# Shaping a helical minibinder for an anti-sigma factor antagonist

The starting design is an 89-residue helical minibinder that rests against the helices and adjoining loops of an anti-sigma factor antagonist from the Terrabacteria group.

Target sequence: MIEFAVHTRADGVGVVVPQGRLNMVAARRLKDVLSELVAAGTARIVVDLAETTFLDSSGLGALIGGLKAARQAGGDLRIARPTPAVSSVFELTNLDRVLRARDSVEDAFDD

Starting design: MSEEEKKAFTRSVFRHFGRALEDLVPSITAAEAIEAMKTPEKAEKLYEELRPILSKYGLGYLMDDPVKRRLAGLGLVDFLLERERERRQ

Predicted structure:
């Protein structure tokens, strides 16, 4: 079972914290959470992966779907604090350029 | 992971991209995608059709890597076959 901590910062950035394994069932839930945030008007989203222990191909698909939805709404989806194992998955699939890892949740949208 | 496991994982990721980006996938059947992947010339045409679609979301660079773009094309085939099976049910 996976838990998702979800909150919106005072500056309007949505923060999603998956806890555990992002397998197929969890990926479906993640897709729904991201879609609901965008539908509610939260177009800037950071997914904090510090407590994500495993990420499979369906989890990556959910992140890309969320990226698309956020960008269609005029915002973006960014990644914070992936573990070395998760970072390796981004590199393996050549997705580390579009899912650029940030060191902190607080600074994910500081450009 | 072995080289074959890495390729299978990456191909699976691109299959999931078809689902995530379904409204952007070219109007193409699985059979047409399979045919496109049979020769380098036809595959290149498919890659050039996918590039602007992917670029809309910052993903166009995936068509620059010969290994990754071939895995993307095969993942698209997998997605289209999956979708066609679902539609027949």
């Amino acid at each position: 079972m996976i838990e998702f901590a979800v909150h919106t910062r005072a500056d309007g950035v949505g923060v999603v914290v998956p806890q555990g394994r992002l397998n197929m069932v969890a990926a479906r839930r993640l897709k729904d959470v991201l879609s609901e945030l965008v539908a509610a008007g939260t177009a800037r989203i950071v997914v904090d992966l510090a407590e994500t222990t495993f990420l499979d191909s369906s989890g990556l698909g959910a992140l890309i779907g969320g990226l698309k939805a956020a960008r269609q709404a005029g915002g973006d989806l960014r990644i914070a604090r992936p573990t070395p194992a998760v970072s390796s998955v981004f590199e393996l699939t050549n997705l580390d350029r579009v899912l650029r890892a940030r060191d902190s949740v607080e600074d994910a949208f500081d450009d | 992971m072995s080289e074959e496991e890495k390729k299978a994982f990456t191909r699976s990721v691109f299959r999931h991209f078809g689902r995530a980006l379904e409204d952007l996938v070219p109007s193409i059947t699985a059979a047409e995608a399979i045919e496109a992947m049979k020769t380098p010339e036809k595959a290149e045409k498919l890659y050039e059709e996918l590039r602007p679609i992917l670029s809309k979301y910052g993903l166009g660079y995936l068509m620059d890597d010969p290994v990754k773009r071939r895995l993307a094309g095969l993942g698209l085939v997998d997605f289209l076959l999956e979708r066609e099976r679902e539609r027949r049910q």

The binder's first helix supplies much of the interface, running from the target's Leu92 and Thr93, past Ser57 and Leu60, to Ile64 and Lys68. Helix 3 meets the target's Arg71 and Gln72, while helices 4 and 5 sit against the loop around its Asn94. Both chains have a Lys68, and the two play different roles.

All structures and binding effects described here come from computation, and none has been measured in a laboratory. Each candidate is built from the running best, initially the starting design, and compared with it.

## 1. What does Thr10→Lys do in the first helix?

Predicted binding is far weaker. The binder's Thr10 only grazes the target's Leu92 and Thr93, and with lysine there is no reliable model of the complex. A long, charged side chain may fit poorly here, but the contacts do not establish a cause.

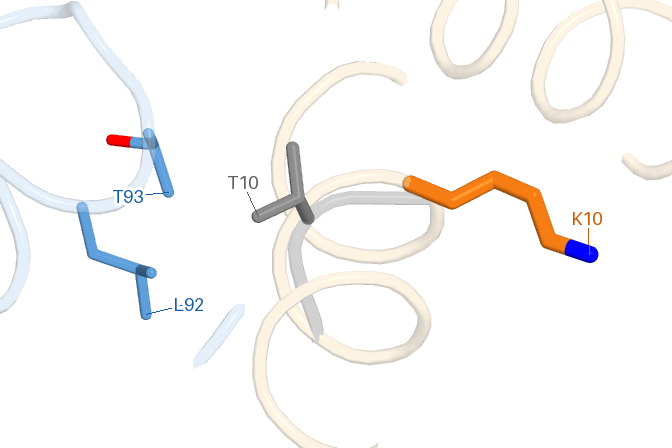
Thr10→Lys is overlaid on the earlier pose, with the old side chain in gray, the new one in orange and target Leu92 and Thr93 in blue. Dashes in these pictures mark polar contacts in a single prediction; the text goes by what most predictions agree on, which may be fewer bonds.

## 2. How does Lys68→Leu fare in helix 5?

It underperforms badly in silico. The binder's lysine lies against the target's Thr93 and Asn94, whereas leucine reaches only Asn94. Binder Val13 also loses Thr93, and binder Leu62 loses Asn94 and Leu95, suggesting that the replacement unsettles the surrounding patch.

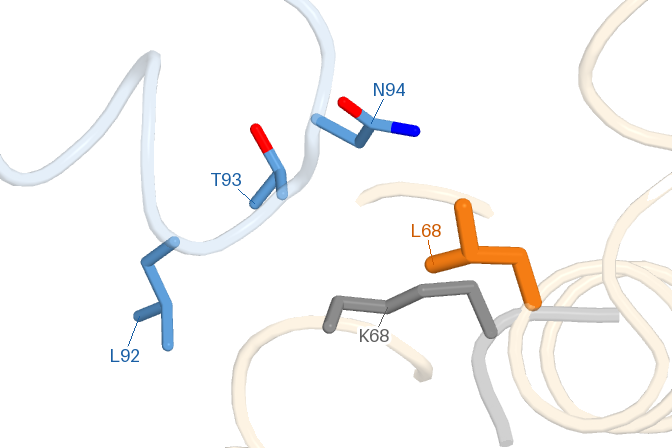
Binder Lys68→Leu is shown beside target Leu92, Thr93 and Asn94.

## 3. What about an aromatic ring, with Lys68→Tyr?

Computed binding drops sharply. The binder's lysine rests on the target's Thr93 and Asn94, but the tyrosine candidate cannot be placed with confidence. The rigid ring may be harder to accommodate at this loop than a flexible chain.

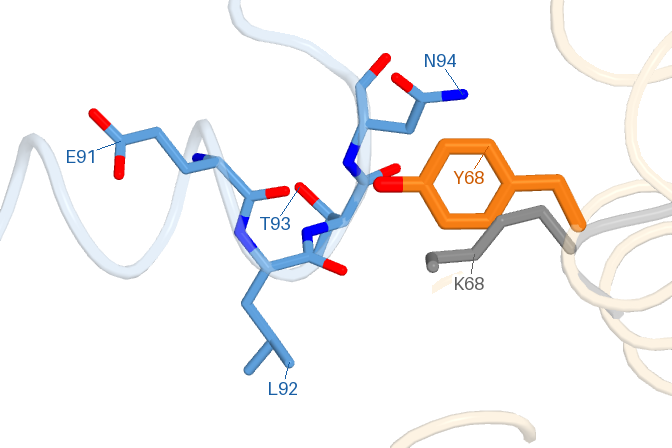
Binder Lys68→Tyr is superimposed on the earlier pose near target Glu91 through Asn94.

## 4. How does the interface respond to Leu21→Gln?

This replacement is expected to reduce affinity greatly. Leu21, in the binder's first helix, nestles against the target's Ile64 and Lys68, and the glutamine version has no dependable pose. Isoleucine and the hydrocarbon stem of lysine offer a greasy surface that probably suits leucine better than a polar amide.

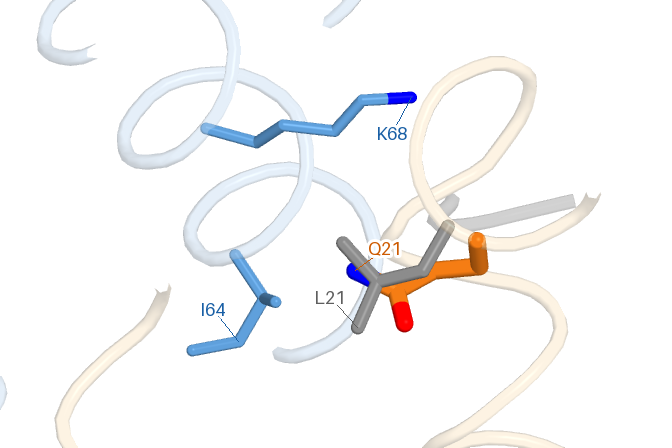
Leu21→Gln is laid onto the earlier pose beside target Ile64 and Lys68.

## 5. What follows from Tyr61→Ile in helix 4?

Predicted binding is weaker. The binder's tyrosine touches the target's Asn94 and Arg97 and hydrogen-bonds to the Asn94 backbone. Isoleucine, which has no hydrogen-bonding group on its side chain, retains only Arg97. Binder His16, Phe17 and Leu62 gain contacts, but these apparently do not make up for the lost hold on the loop.

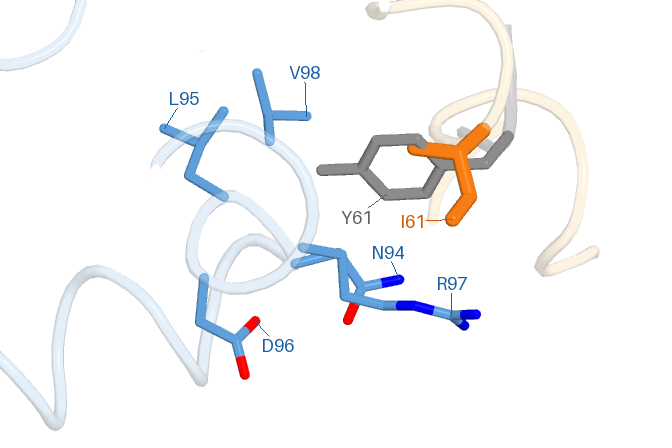
Tyr61→Ile appears alongside the target loop from Asn94 to Val98.

## 6. What happens when Lys68→Gly removes the side chain?

Computed binding goes down steeply. Glycine has nothing to replace the binder lysine's contact with the target's Thr93 and Asn94, and no trustworthy pose emerges. Its flexible backbone could also loosen helix 5.

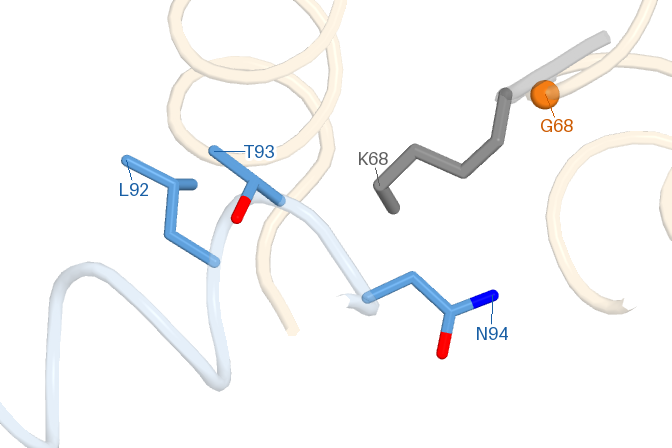
Binder Lys68→Gly is overlaid on the earlier pose with target Leu92, Thr93 and Asn94.

## 7. Does Met1→Val matter at the tip of the chain?

It does: the candidate underperforms in silico. Met1, in the binder's opening loop, just brushes the target's Leu92, and the shorter valine makes no lasting contact. So small a difference does not readily explain the result.

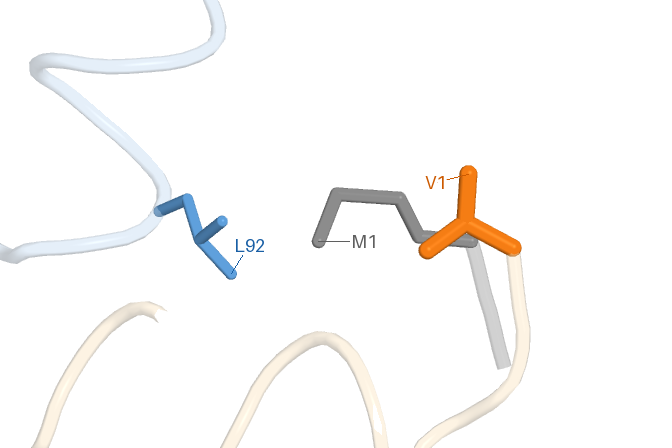
Met1→Val is shown near target Leu92.

## 8. How does Tyr57→Asp play out in helix 3?

It is expected to reduce affinity. The binder's tyrosine spreads across the target's Lys68, Arg71 and Gln72 and hydrogen-bonds to Gln72. Aspartate keeps only the Lys68 contact and an existing backbone hydrogen bond to Arg71, while binder Leu59 loses the target's Ile64. Even beside positive residues, the ring's coverage seems to be worth more than a negative charge.

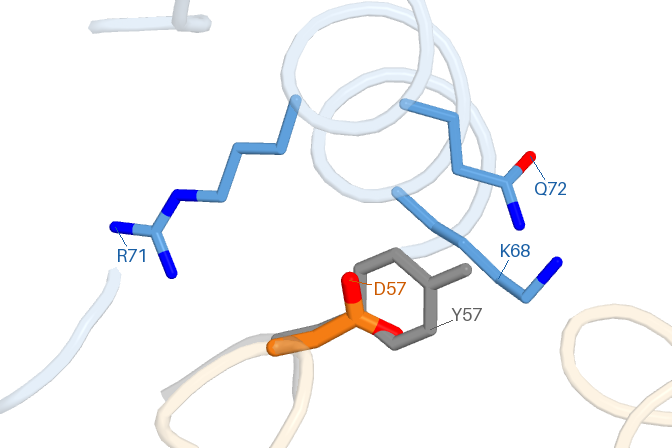
Tyr57→Asp is drawn with target Lys68, Arg71 and Gln72.

## 9. How does a methyl group compare, with Lys68→Ala?

The alanine candidate underperforms in silico. Where the binder's lysine rests on the target's Thr93 and Asn94, alanine hardly reaches Asn94. Binder Lys6 also parts from target Leu92, and binder Val13 from Thr93. Alanine suits a helix, which may be why it costs less than glycine, but it seems too small to hold this loop.

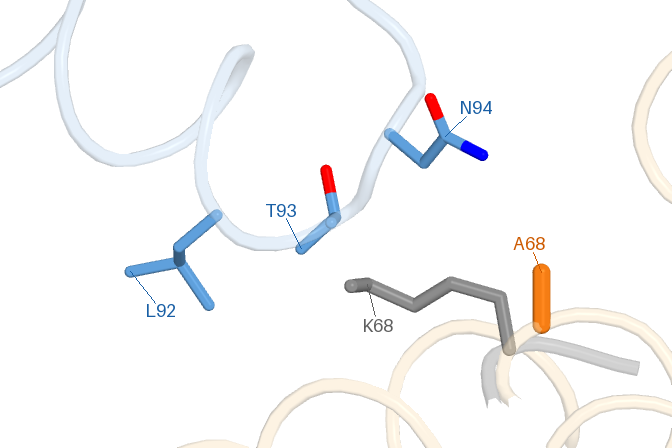
Binder Lys68→Ala appears next to target Leu92, Thr93 and Asn94.

## 10. What comes of Gly58→Tyr in the loop after helix 3?

Computed binding goes down. The binder's glycine scarcely meets the target's Arg71 and Val98, whereas tyrosine hydrogen-bonds to the first and leans on the second. These added contacts do not explain the decline. Perhaps the turn between helices 3 and 4 needs glycine's backbone freedom.

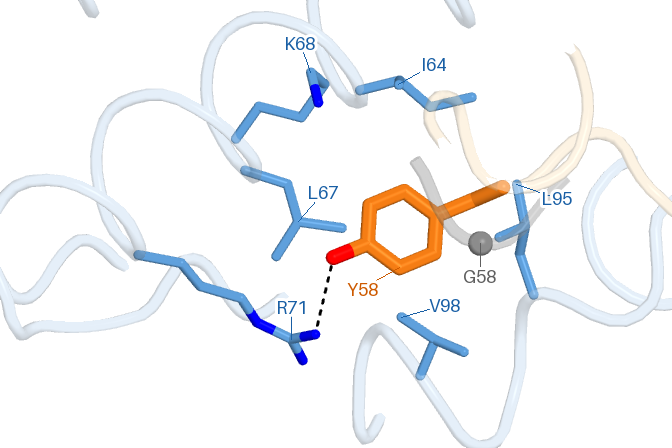
Gly58→Tyr is shown near target Arg71 and Val98, with the old binder laid onto the new pose.

## 11. What does reversing a charge with Lys6→Glu do?

Predicted binding is much weaker. Lys6, early in the binder's first helix, lies against the target's Leu92, and the glutamate candidate cannot be positioned reliably. Repulsion from the target's nearby Glu91 is plausible, as is the loss of lysine's longer hydrocarbon stem, but neither is demonstrated.

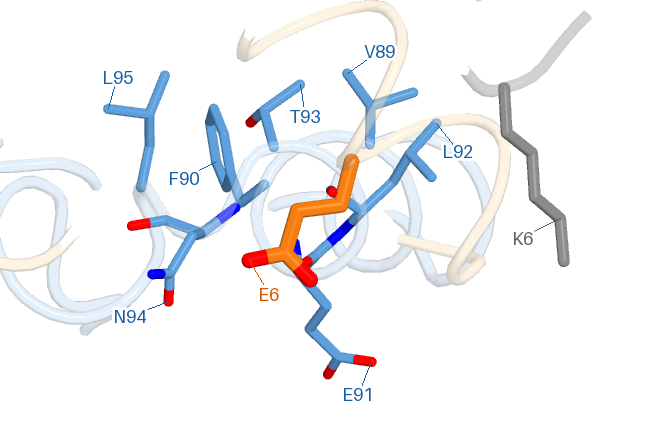
Lys6→Glu is superimposed on the earlier pose beside target Val89 through Leu95.

## 12. What is the effect of Val13→Thr?

Predicted binding is stronger, and this candidate becomes the running best. Midway along the binder's first helix, valine touches the target's Ser57, Leu60 and Thr93, and threonine keeps the latter two. It has nearly the same shape, with a hydroxyl in place of one methyl, which may suit a site bordered by serine and threonine. No new hydrogen bond appears, however, so the contacts leave the gain unexplained.

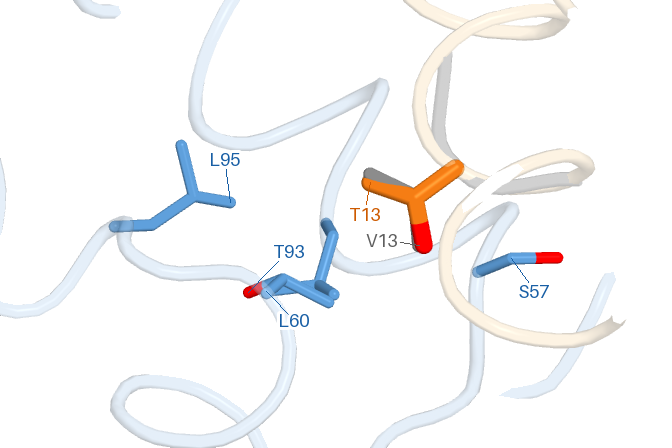
Val13→Thr is drawn among target Ser57, Leu60, Thr93 and Leu95.

## 13. How does Leu59→Phe fare in helix 4?

The replacement is expected to reduce affinity. The binder's leucine sits against the target's Ile64 and Val98, and phenylalanine keeps both while reaching Leu67. Elsewhere, binder Tyr57 gains contact with target Arg71, but binder Lys68 loses target Thr93. Although the ring matches this hydrophobic patch chemically, its bulk may shift the neighboring helices.

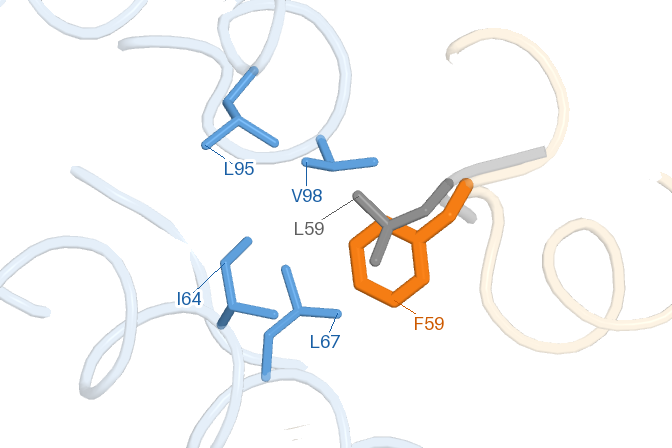
Leu59→Phe is shown with target Ile64, Leu67, Leu95 and Val98.

## 14. What does Lys68→Tyr do with Thr13 in place?

Computed binding again goes down sharply. This time the tyrosine can be modelled: it keeps the binder lysine's contacts with target Thr93 and Asn94 and adds a hydrogen bond to the Leu92 backbone. Across the interface, though, binder Leu21 loses target Ile64. Making room for the ring may compromise the fit elsewhere.

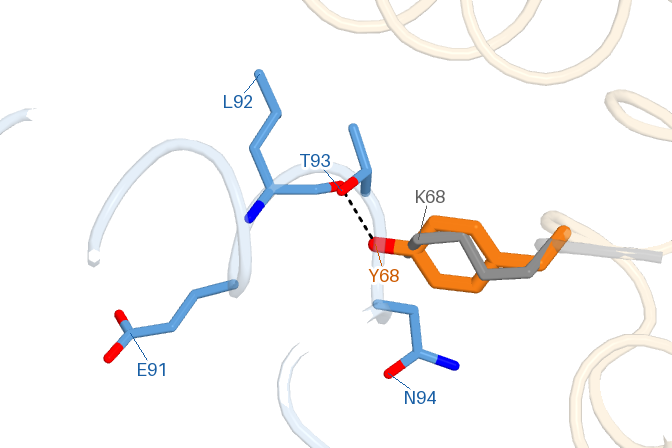
Binder Lys68→Tyr appears beside target Glu91 through Asn94.

## 15. What follows from Phe17→Met in the first helix?

This candidate outperforms the running best in silico, so Met17 is carried forward with Thr13. Both the old and new side chains lie against the target's Ile64 and Leu95. Meanwhile, binder Tyr57 settles onto target Arg71, and binder Tyr61 gains a hydrogen bond to the backbone of target Val98. Methionine is hydrophobic but slimmer and more flexible than phenylalanine, and may let helices 3 and 4 seat more comfortably.

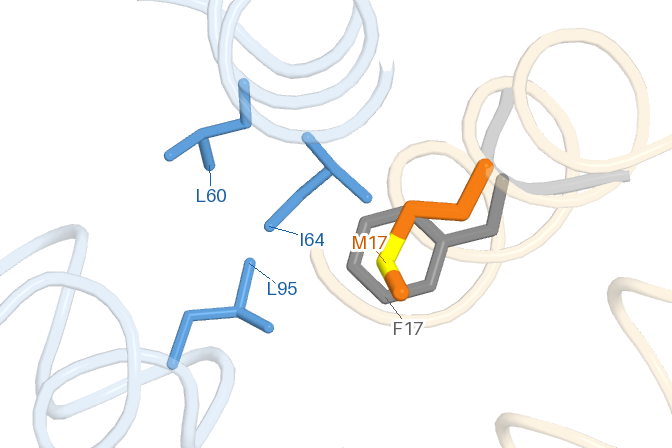
Phe17→Met is drawn with target Leu60, Ile64 and Leu95.

## 16. What about a small polar side chain, with Lys68→Thr?

Predicted binding is about the same, and the running best keeps its lysine. That binder residue now touches the target's Asn94 and hydrogen-bonds to the Leu92 backbone. Threonine also touches Asn94 and hydrogen-bonds to it instead. Binder Thr10 picks up a bond to the Leu92 backbone, while binder Lys6 loses its Leu92 contact. The gains and losses appear to balance.

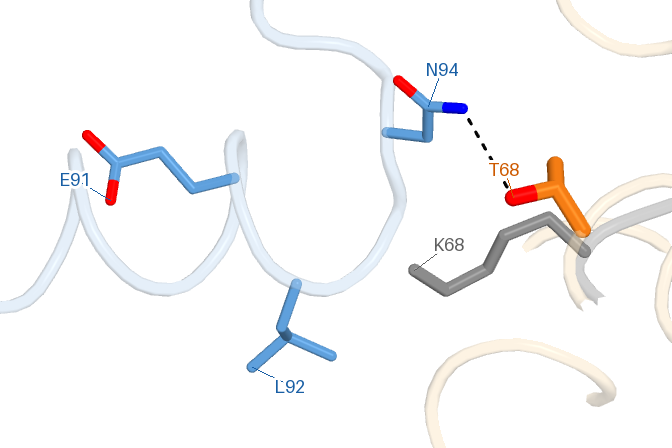
Binder Lys68→Thr is shown near target Glu91, Leu92 and Asn94.

## 17. How does Lys68→Gly behave alongside Thr13 and Met17?

It underperforms by a wide margin in silico. Glycine has no side chain to reproduce the binder lysine's hydrogen bond to target Leu92 or its contact with Asn94, and the pose is again uncertain. The improvements in the first helix apparently cannot stand in for support from helix 5.

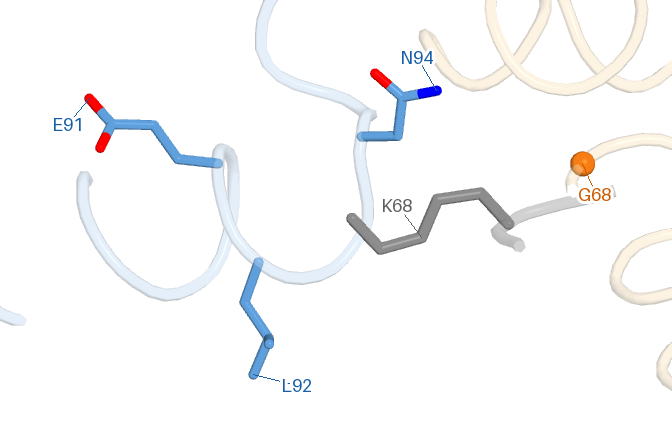
Binder Lys68→Gly is laid onto the earlier pose with target Glu91, Leu92 and Asn94.

## 18. What comes of Leu62→Phe in helix 4?

Computed binding holds roughly steady, and the replacement is not carried forward. Leucine and phenylalanine both rest on the target's Asn94 and Leu95. With the ring present, binder Met17 loses Leu95, binder Lys68 loses Asn94, and binder Tyr61 gives up its hydrogen bond to target Val98. Any benefit from the larger surface may be offset by crowding of these neighbors.

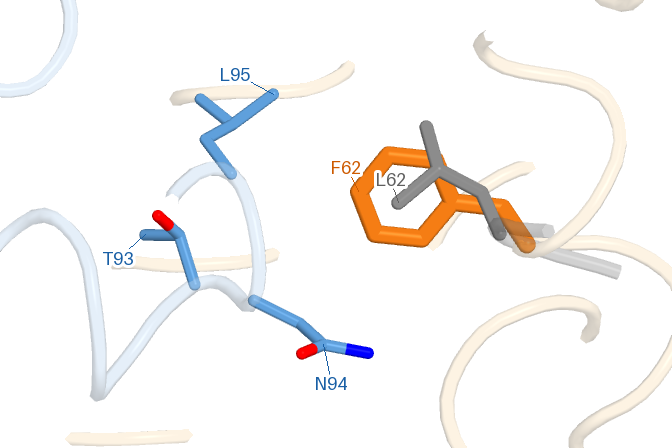
Leu62→Phe appears against target Thr93, Asn94 and Leu95.

## 19. How does the interface respond to Leu24→Asp?

The replacement is expected to enhance affinity, and it joins the running best. Late in the binder's first helix, leucine by now only skims the target's Lys68, whereas aspartate forms a salt bridge with it. That lysine gives up its salt bridge to binder Asp23 and its hydrogen bond to the backbone of binder Ala20, and binder Tyr57 no longer leans on target Arg71. Position 24 may simply be the better place from which to pair with the positive charge.

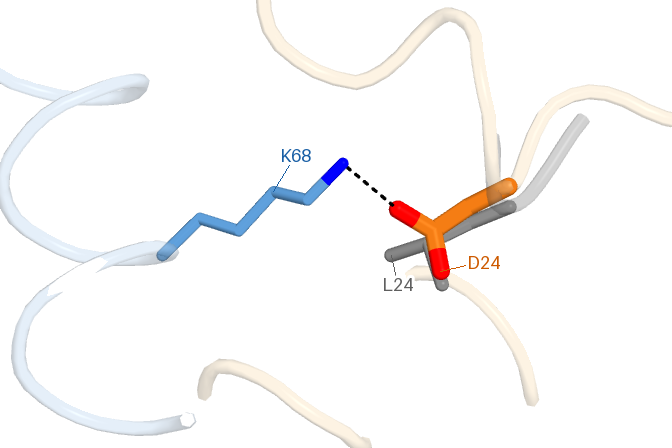
Leu24→Asp is shown with target Lys68.

## What does this target want from a binder?

The best design overall carries Val13→Thr/Phe17→Met/Leu24→Asp. Its predicted binding is far stronger than that of the starting design, and its interface is modelled with confidence.

Final design: MSEEEKKAFTRSTFRHMGRALEDDVPSITAAEAIEAMKTPEKAEKLYEELRPILSKYGLGYLMDDPVKRRLAGLGLVDFLLERERERRQ

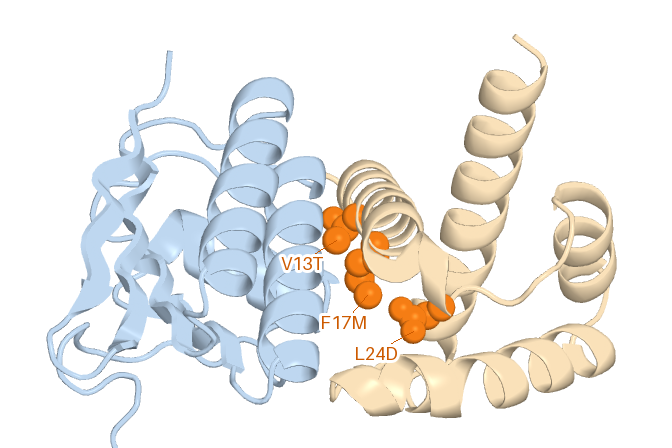
The whole final complex is shown with the target in pale blue, the binder in pale orange and the side chains of Val13→Thr/Phe17→Met/Leu24→Asp as orange spheres.

The predictions favor a first helix whose chemistry follows the surface beneath it. Binder Phe9 covers a broad patch including target Leu60, Val89 and Leu92, while binder Ser12 and His16 meet target Ser57, though none of these three is varied. Threonine is preferred to valine at position 13. The target's Ile64 calls for hydrophobic partners, with flexible methionine at 17 and leucine at 21, and its Lys68 pairs well with aspartate at 24.

On the other helices, the models favor tyrosines at binder positions 57 and 61, which combine broad contact with hydrogen bonds to the target's Gln72 and Asn94 loop. Leucine suffices at 59 and 62, where phenylalanine is respectively worse and no better. Binder position 68 does best with lysine or threonine, both polar and free of a bulky ring.

The replacements to avoid most, by these predictions, are glutamate at binder position 6, lysine at 10, glutamine at 21, and glycine, leucine or tyrosine at 68. Alanine at 68 costs less but still lowers computed binding, as do valine at 1, aspartate at 57, tyrosine at 58 and isoleucine at 61. Extra contacts from a bigger side chain bring no predicted gain here: the favored replacements keep or trim the size of a residue while adjusting its chemistry.